The starting design was a nanobody modelled against a helical surface of the flagellar protein FlgN from Thermosipho. Nothing here was measured: structures and outcomes alike were computed predictions.

Target sequence: MKDLLKNQINLLKSIIESFKLAERALIEKDVQNLTRHISKVEEYSFDFERLEEELNKEINKMGYKSIKEYIEKTNDSEVAYLLATLVENLNELTIVMSNFKNLVDFENKYFEFIKSLFSNSSTTSTYTKKGYGVNQKSLIDKVY

Starting nanobody: EVQLVESGGGLVQAGGSLRLSCVASGIDILSSFMAWYRQPPGNERDWVATILLDFTKYADSVKGRFTVSRDNAKNTLYLQMNSLEPEDTATYYCWDFEHNIWGQGTLVTVSS

Here is the predicted structure of the unmutated complex.
Amino acid sequence: MKDLLKNQINLLKSIIESFKLAERALIEKDVQNLTRHISKVEEYSFDFERLEEELNKEINKMGYKSIKEYIEKTNDSEVAYLLATLVENLNELTIVMSNFKNLVDFENKYFEFIKSLFSNSSTTSTYTKKGYGVNQKSLIDKVY
Amino acid sequence: EVQLVESGGGLVQAGGSLRLSCVASGIDILSSFMAWYRQPPGNERDWVATILLDFTKYADSVKGRFTVSRDNAKNTLYLQMNSLEPEDTATYYCWDFEHNIWGQGTLVTVSS
Repeated sequence: MKDLLKNQINLLKSIIESFKLAERALIEKDVQNLTRHISKVEEYSFDFERLEEELNKEINKMGYKSIKEYIEKTNDSEVAYLLATLVENLNELTIVMSNFKNLVDFENKYFEFIKSLFSNSSTTSTYTKKGYGVNQKSLIDKVY
Repeated sequence: EVQLVESGGGLVQAGGSLRLSCVASGIDILSSFMAWYRQPPGNERDWVATILLDFTKYADSVKGRFTVSRDNAKNTLYLQMNSLEPEDTATYYCWDFEHNIWGQGTLVTVSS
């Protein structure tokens, strides 16, 4: 349980860093690095979801329906500390994702405006259309 | 409907103390996973402290100076802030994890 939480925290930190690097690449219009960093976000997000499934199985095997119930019944202070750390990183990820999405939306509108003046080609801002990363609502549902 | 209302902010001199309150309605704070965040002027929100059941966790920048507590009878979360520094100047928010609900915030200004 504790190792799964530690690994999830490290994955969240890697996702956050990859989004920050993607944001910088987008501002600099560096398409190759943008694509690379977004691919890393996808990779880390899949690994994060796998660890969530393993964590849920471990909690259920112990006879609890949630990590909150486990902490409440056992007073495991280390698990409580790790959960608090995980949630703090989830909240930071939400902020970083929102900033990146706003930036992508602004850049897409600018390119579409210029293209409508001179060209018939559509923008290829694939991140906005595909969506990426961990969904806070899904994680909230799994914790509670 | 879940609501969080912060209060207790104000102007205080460096080295002073202040206690913030977050009154909750629509949830029972005893079993809640809640946190304090702050947003310095012109900056993004930063995590300050978390409370989960009886467990607390603090950001390094406030550890030893700030204390989170609850009052069950008033359904209120507190942030006791001691030895305040100008860098503590921010709008302070309480946050509930389960509902992803923020209060409106309370401004704390720490002068010279």

With each chain numbered sequentially, not by an antibody scheme, the binder's Phe33, Leu52, Trp95 and Phe97 covered a nonpolar strip formed by target Ala80, Leu83, Ala84 and Val87. Binder Lys57 made a salt bridge with target Glu88, and framework Tyr37 hydrogen-bonded to target Asn91. Each round was compared with the parent sequence, the best design up to that point.

The first replacement, E98L in CDR3, was predicted to be strongly deleterious. Binder Glu98 had only grazed target Tyr144, yet with leucine the nanobody could not be placed reliably. So slight a contact did not explain the loss.

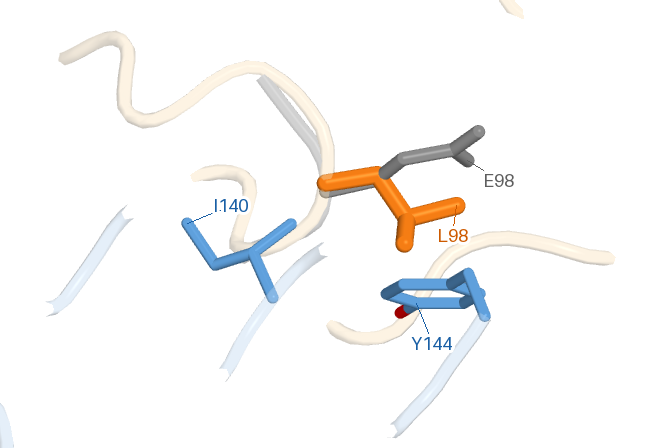
E98L is overlaid on the parent pose near target Ile140 and Tyr144, with the old side chain gray, the new one orange and target residues blue. Here and below, any dashes link polar atoms that lie close in one sampled model; the description keeps to bonds found in a majority of the models.

Round two combined F55E/F97I/N100Q, and predicted affinity fell steeply. Binder Phe55 had rested on target Ala80, Phe97 on target Val87, Val143 and Tyr144, and Asn100 had brushed target Ile140. No dependable binding mode remained. Losing two aromatic rings was a plausible cause, though the replacements could not be separated.

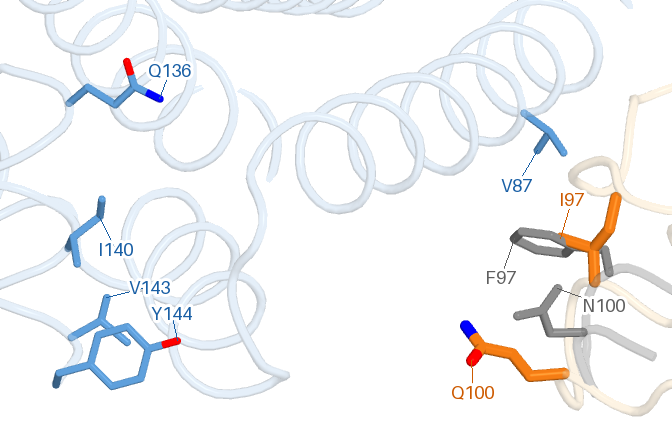
F97I and N100Q are shown with target Val87, Gln136, Ile140, Val143 and Tyr144.

S31G/F33Y/E98V, spanning CDR1 and CDR3, was predicted to diminish binding greatly. In the parent sequence, Ser31 made a backbone hydrogen bond with target Lys68, and Phe33 lay across target Leu83, Ala84 and Val87. The variant's placement was too uncertain to reveal new contacts.

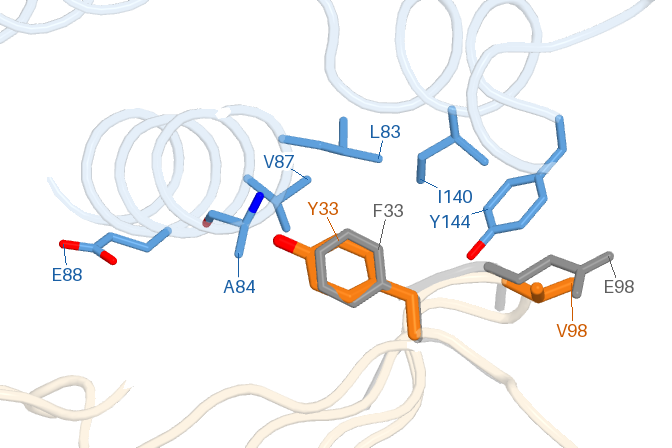
F33Y and E98V are overlaid on the parent pose beside target Leu83, Ala84, Val87 and Tyr144.

Round four tested E98V alone, and predicted binding was sharply reduced, again without a settled pose. This replacement was therefore damaging without the CDR1 changes. Since leucine had behaved similarly, the acidic group at binder position 98 probably mattered more than its faint contact suggested.

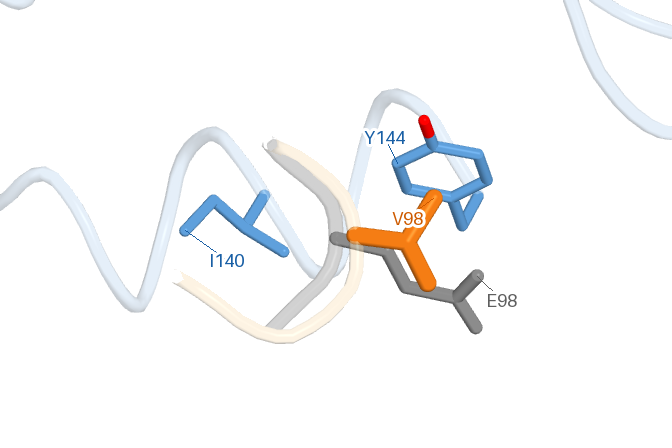
E98V is superimposed on the parent pose near target Ile140 and Tyr144.

L53D, in CDR2, was predicted to be very harmful. Binder Leu53 had leaned against target Ile71 and Glu72, whereas the aspartate variant found no convincing position. Aspartate would offer little to the isoleucine and might repel the glutamate.

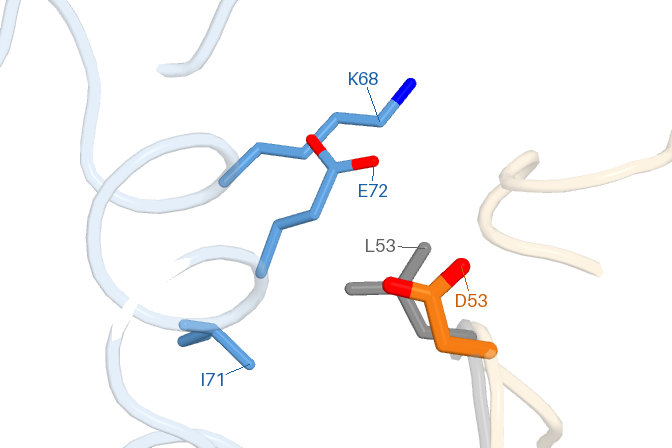
L53D is overlaid on the parent pose with target Lys68, Ile71 and Glu72.

With F55A, also in CDR2, predicted affinity fell a long way. Removing the ring that covered target Ala80 left the complex poorly defined. A small target side chain may need a large partner to fill the space above it.

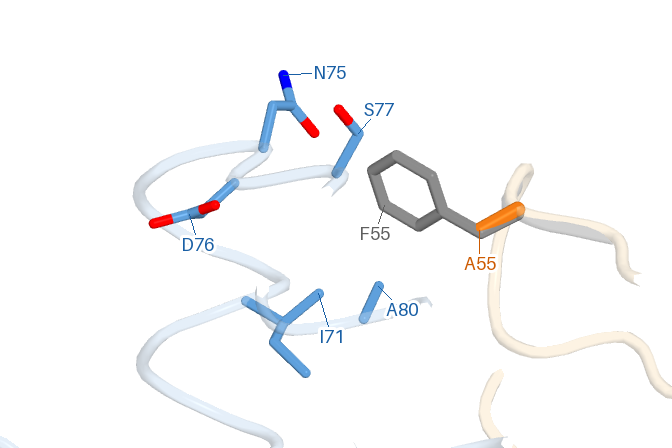
F55A is laid onto the parent pose near target Asn75, Ser77 and Ala80.

Round seven introduced T50W in CDR2, which was predicted to be deleterious. Threonine had scarcely reached target Ala84; tryptophan contacted target Tyr81, Ala84 and Glu88 and hydrogen-bonded to the last. However, binder Phe33 and Leu52 both lost target Leu83, suggesting that the bulky ring gained its contacts at the expense of the central fit.

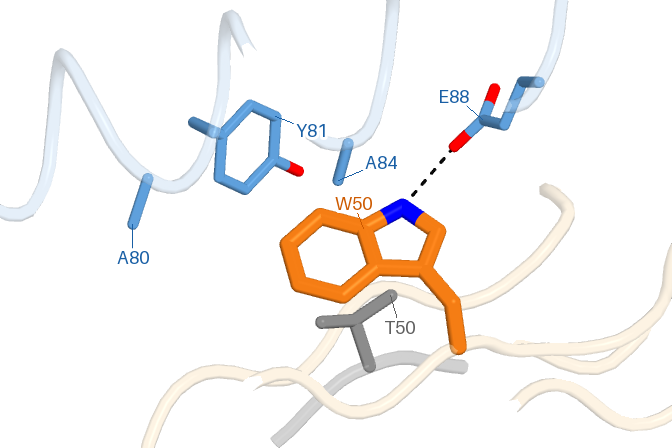
T50W is shown with target Ala80, Tyr81, Ala84 and Glu88.

For L52F/F97V/N100L, predicted binding was reduced. Binder residue 52 moved from target Ala80 and Leu83 to Lys68 and Ile71. Binder Val97 retained only target Val87, and Leu100 found no stable partner. Binder Phe33 and Trp95 also lost target Val87, so the combination seemed to loosen coverage of the nonpolar strip.

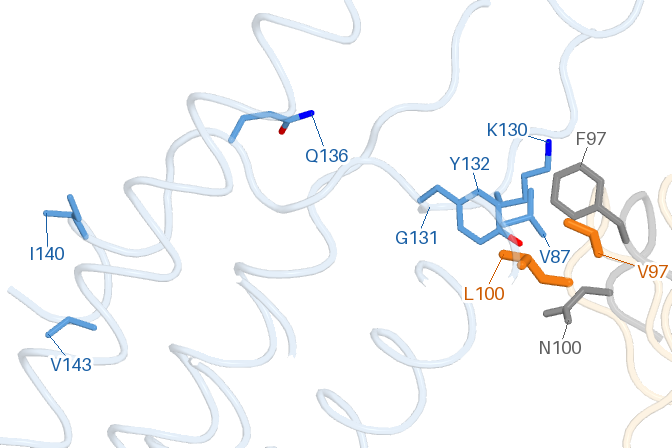
F97V and N100L appear with target residues including Val87, Gln136, Ile140 and Val143.

N100Y, in CDR3, was predicted to be neutral. Where asparagine had brushed target Ile140, tyrosine lay against target Thr94 and Gln136. Binder Phe33 gained a backbone hydrogen bond to target Tyr144, while binder Leu52 lost target Leu83. These changes may have cancelled out, and the starting design remained the parent sequence.

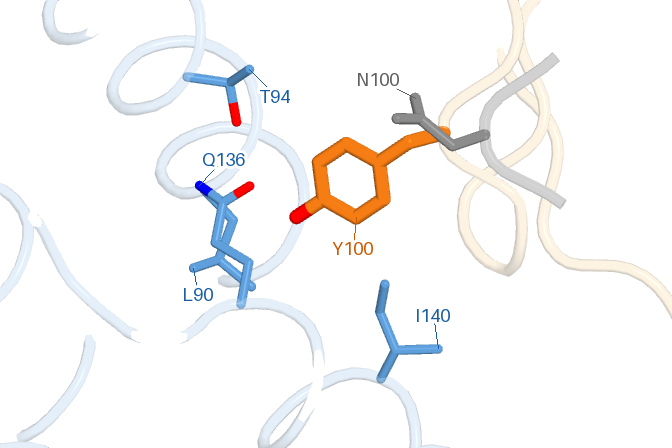
N100Y is shown with target Leu90, Thr94, Gln136 and Ile140.

Round ten tried N100L alone, and predicted affinity rose. Leucine turned asparagine's glancing contact into packing against target Gln136 and Ile140, plausibly because an aliphatic side chain suited the isoleucine. The loss in round eight thus appeared to depend on the accompanying replacements. N100L was carried forward.

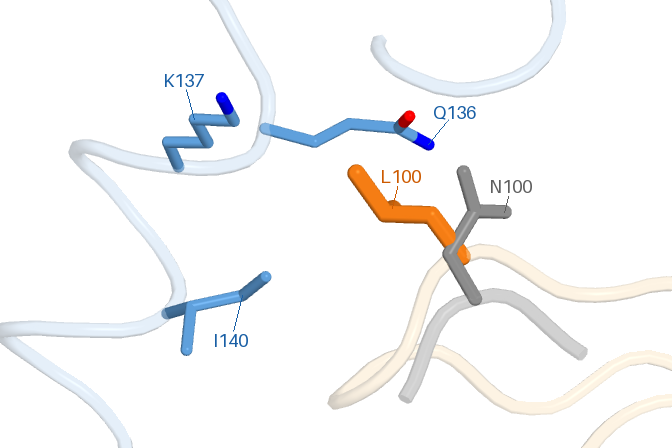
N100L is shown with target Gln136, Lys137 and Ile140.

On this background, E98D was predicted to diminish binding. Glutamate had rested against target Tyr144, whereas the shorter aspartate formed a salt bridge with target Lys68. The nanobody shifted, adding contacts from its Leu52, Lys57 and Phe97 to target Lys68, Glu88 and Leu90, respectively. Those gains did not account for the outcome, and the replacement was set aside.

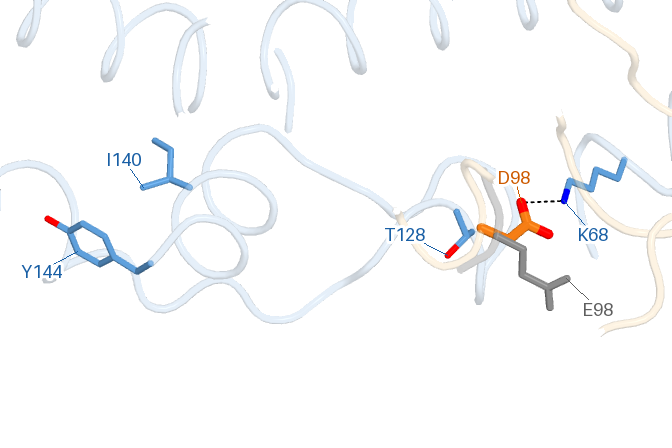
E98D appears with target Lys68, Thr128, Ile140 and Tyr144.

F33I, in CDR1, was predicted to boost binding. Isoleucine gave up target Ala84 but kept Leu83, Val87 and the backbone hydrogen bond to Tyr144 that the parent sequence now had. Binder Thr50 gained a hydrogen bond to target Glu88, binder Lys57 packed against that same glutamate, and binder Leu52 reached target Ile71. A smaller hydrophobic residue may have let CDR2 settle closer. F33I joined the parent sequence.

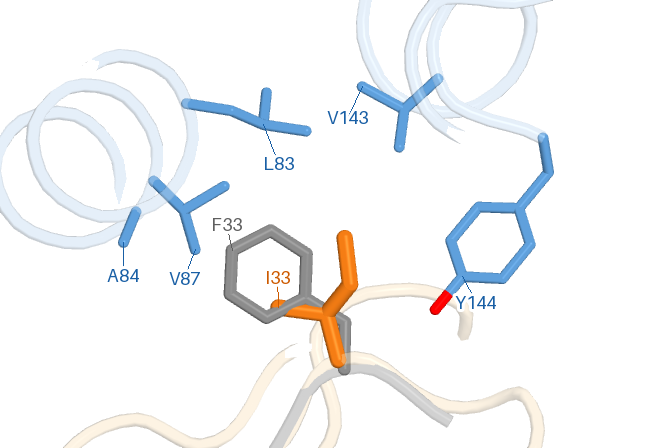
F33I is shown with target Leu83, Ala84, Val87, Val143 and Tyr144.

Round thirteen brought L52I/W95Q/E98D, and predicted binding was improved. Binder residue 52 kept target Leu83 and exchanged Ile71 for Ala84. In CDR3, Gln95 hydrogen-bonded to target Asn91, where tryptophan had lain against Val87 and Asn91. Binder residue 98 left target Ile140 and Tyr144 for the salt bridge with Lys68.

Elsewhere, binder Thr50 and Lys57 gained contact with target Ala84, while the hydrogen bonds from binder Ile33 to target Tyr144 and binder Thr50 to target Glu88 disappeared, as did binder Leu53's contact with target Lys68. All three replacements were kept, and none could be credited individually. E98D had been unfavorable alone, so its effect may have depended on its surroundings, or been outweighed here.

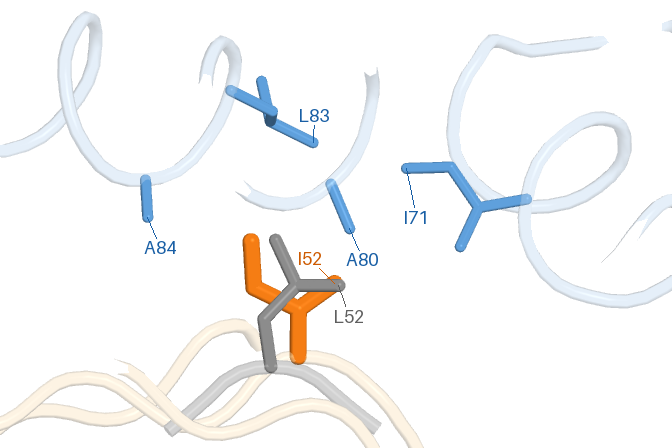
L52I is shown with target Ile71, Ala80, Leu83 and Ala84.

F55R was predicted to be highly deleterious. The binder's phenylalanine had covered target Ser77 and Ala80; arginine instead lay against target Asn75 and hydrogen-bonded to its backbone, its side chain and nearby Ser77. Together with the earlier alanine and glutamate variants, this suggested a need for nonpolar bulk that added hydrogen bonds could not meet.

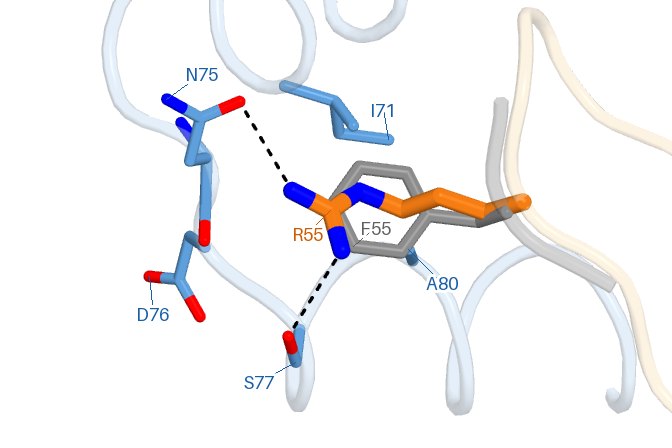
F55R appears with target Ile71, Asn75, Asp76, Ser77 and Ala80.

With I33R/K57R/D98A, predicted affinity fell drastically, and no reliable complex emerged. Binder Ile33 had covered target Leu83 and Val87, Lys57 had engaged target Tyr81, Ala84, Thr85 and Glu88, and Asp98 had paired with target Lys68. Putting a charge on the nonpolar strip or deleting a salt bridge could have been responsible, but neither was isolated.

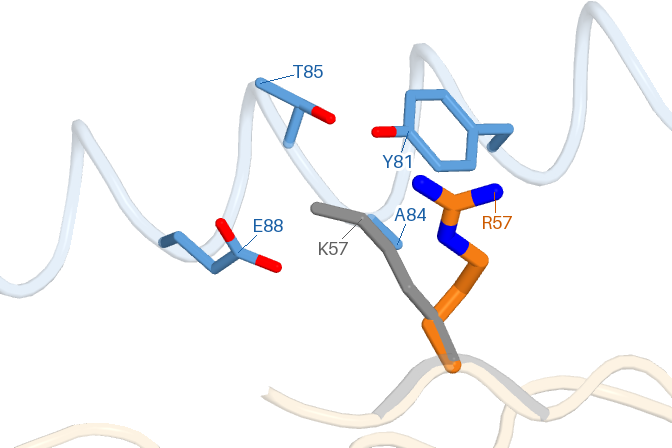
K57R is overlaid on the parent pose with target Tyr81, Ala84, Thr85 and Glu88.

The best design overall came from round thirteen. It carried F33I/L52I/W95Q/E98D/N100L, with a confidently modelled interface and predicted binding greatly improved over the start.

Final nanobody: EVQLVESGGGLVQAGGSLRLSCVASGIDILSSIMAWYRQPPGNERDWVATIILDFTKYADSVKGRFTVSRDNAKNTLYLQMNSLEPEDTATYYCQDFDHLIWGQGTLVTVSS

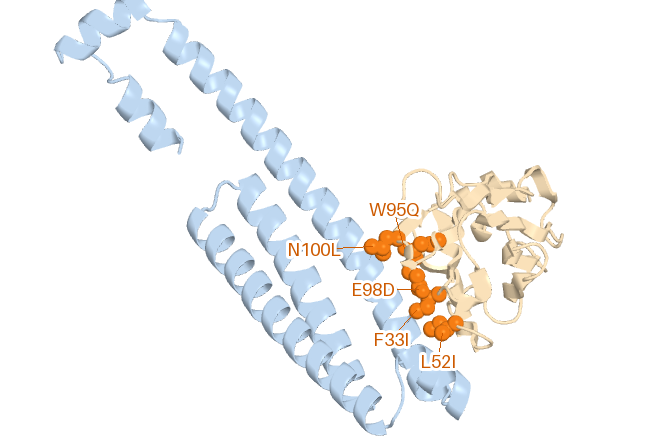
The final complex is shown with the target pale blue, the binder pale orange and side chains that differ from the start as orange spheres.

Against this target, the predictions favored compact hydrophobic side chains at binder positions 33 and 52, covering target Leu83, Ala84 and Val87. Around these, the best design retained Leu53 against target Ile71, Phe55 over target Ser77 and Ala80, and Phe97 against target Val87 and Leu90. Leucine was preferred at binder position 100, although it was not among the final contacts.

The favored polar partners were binder Lys57 for target Thr85 and Glu88, binder Tyr37 and Gln95 for target Asn91, and an acid at binder position 98, where aspartate paired with target Lys68 but was favored only in combination. The predictions argued against nonpolar residues at binder position 98, aspartate at 53, a small or charged residue at 55, and tryptophan at 50, even when a replacement offered new contacts.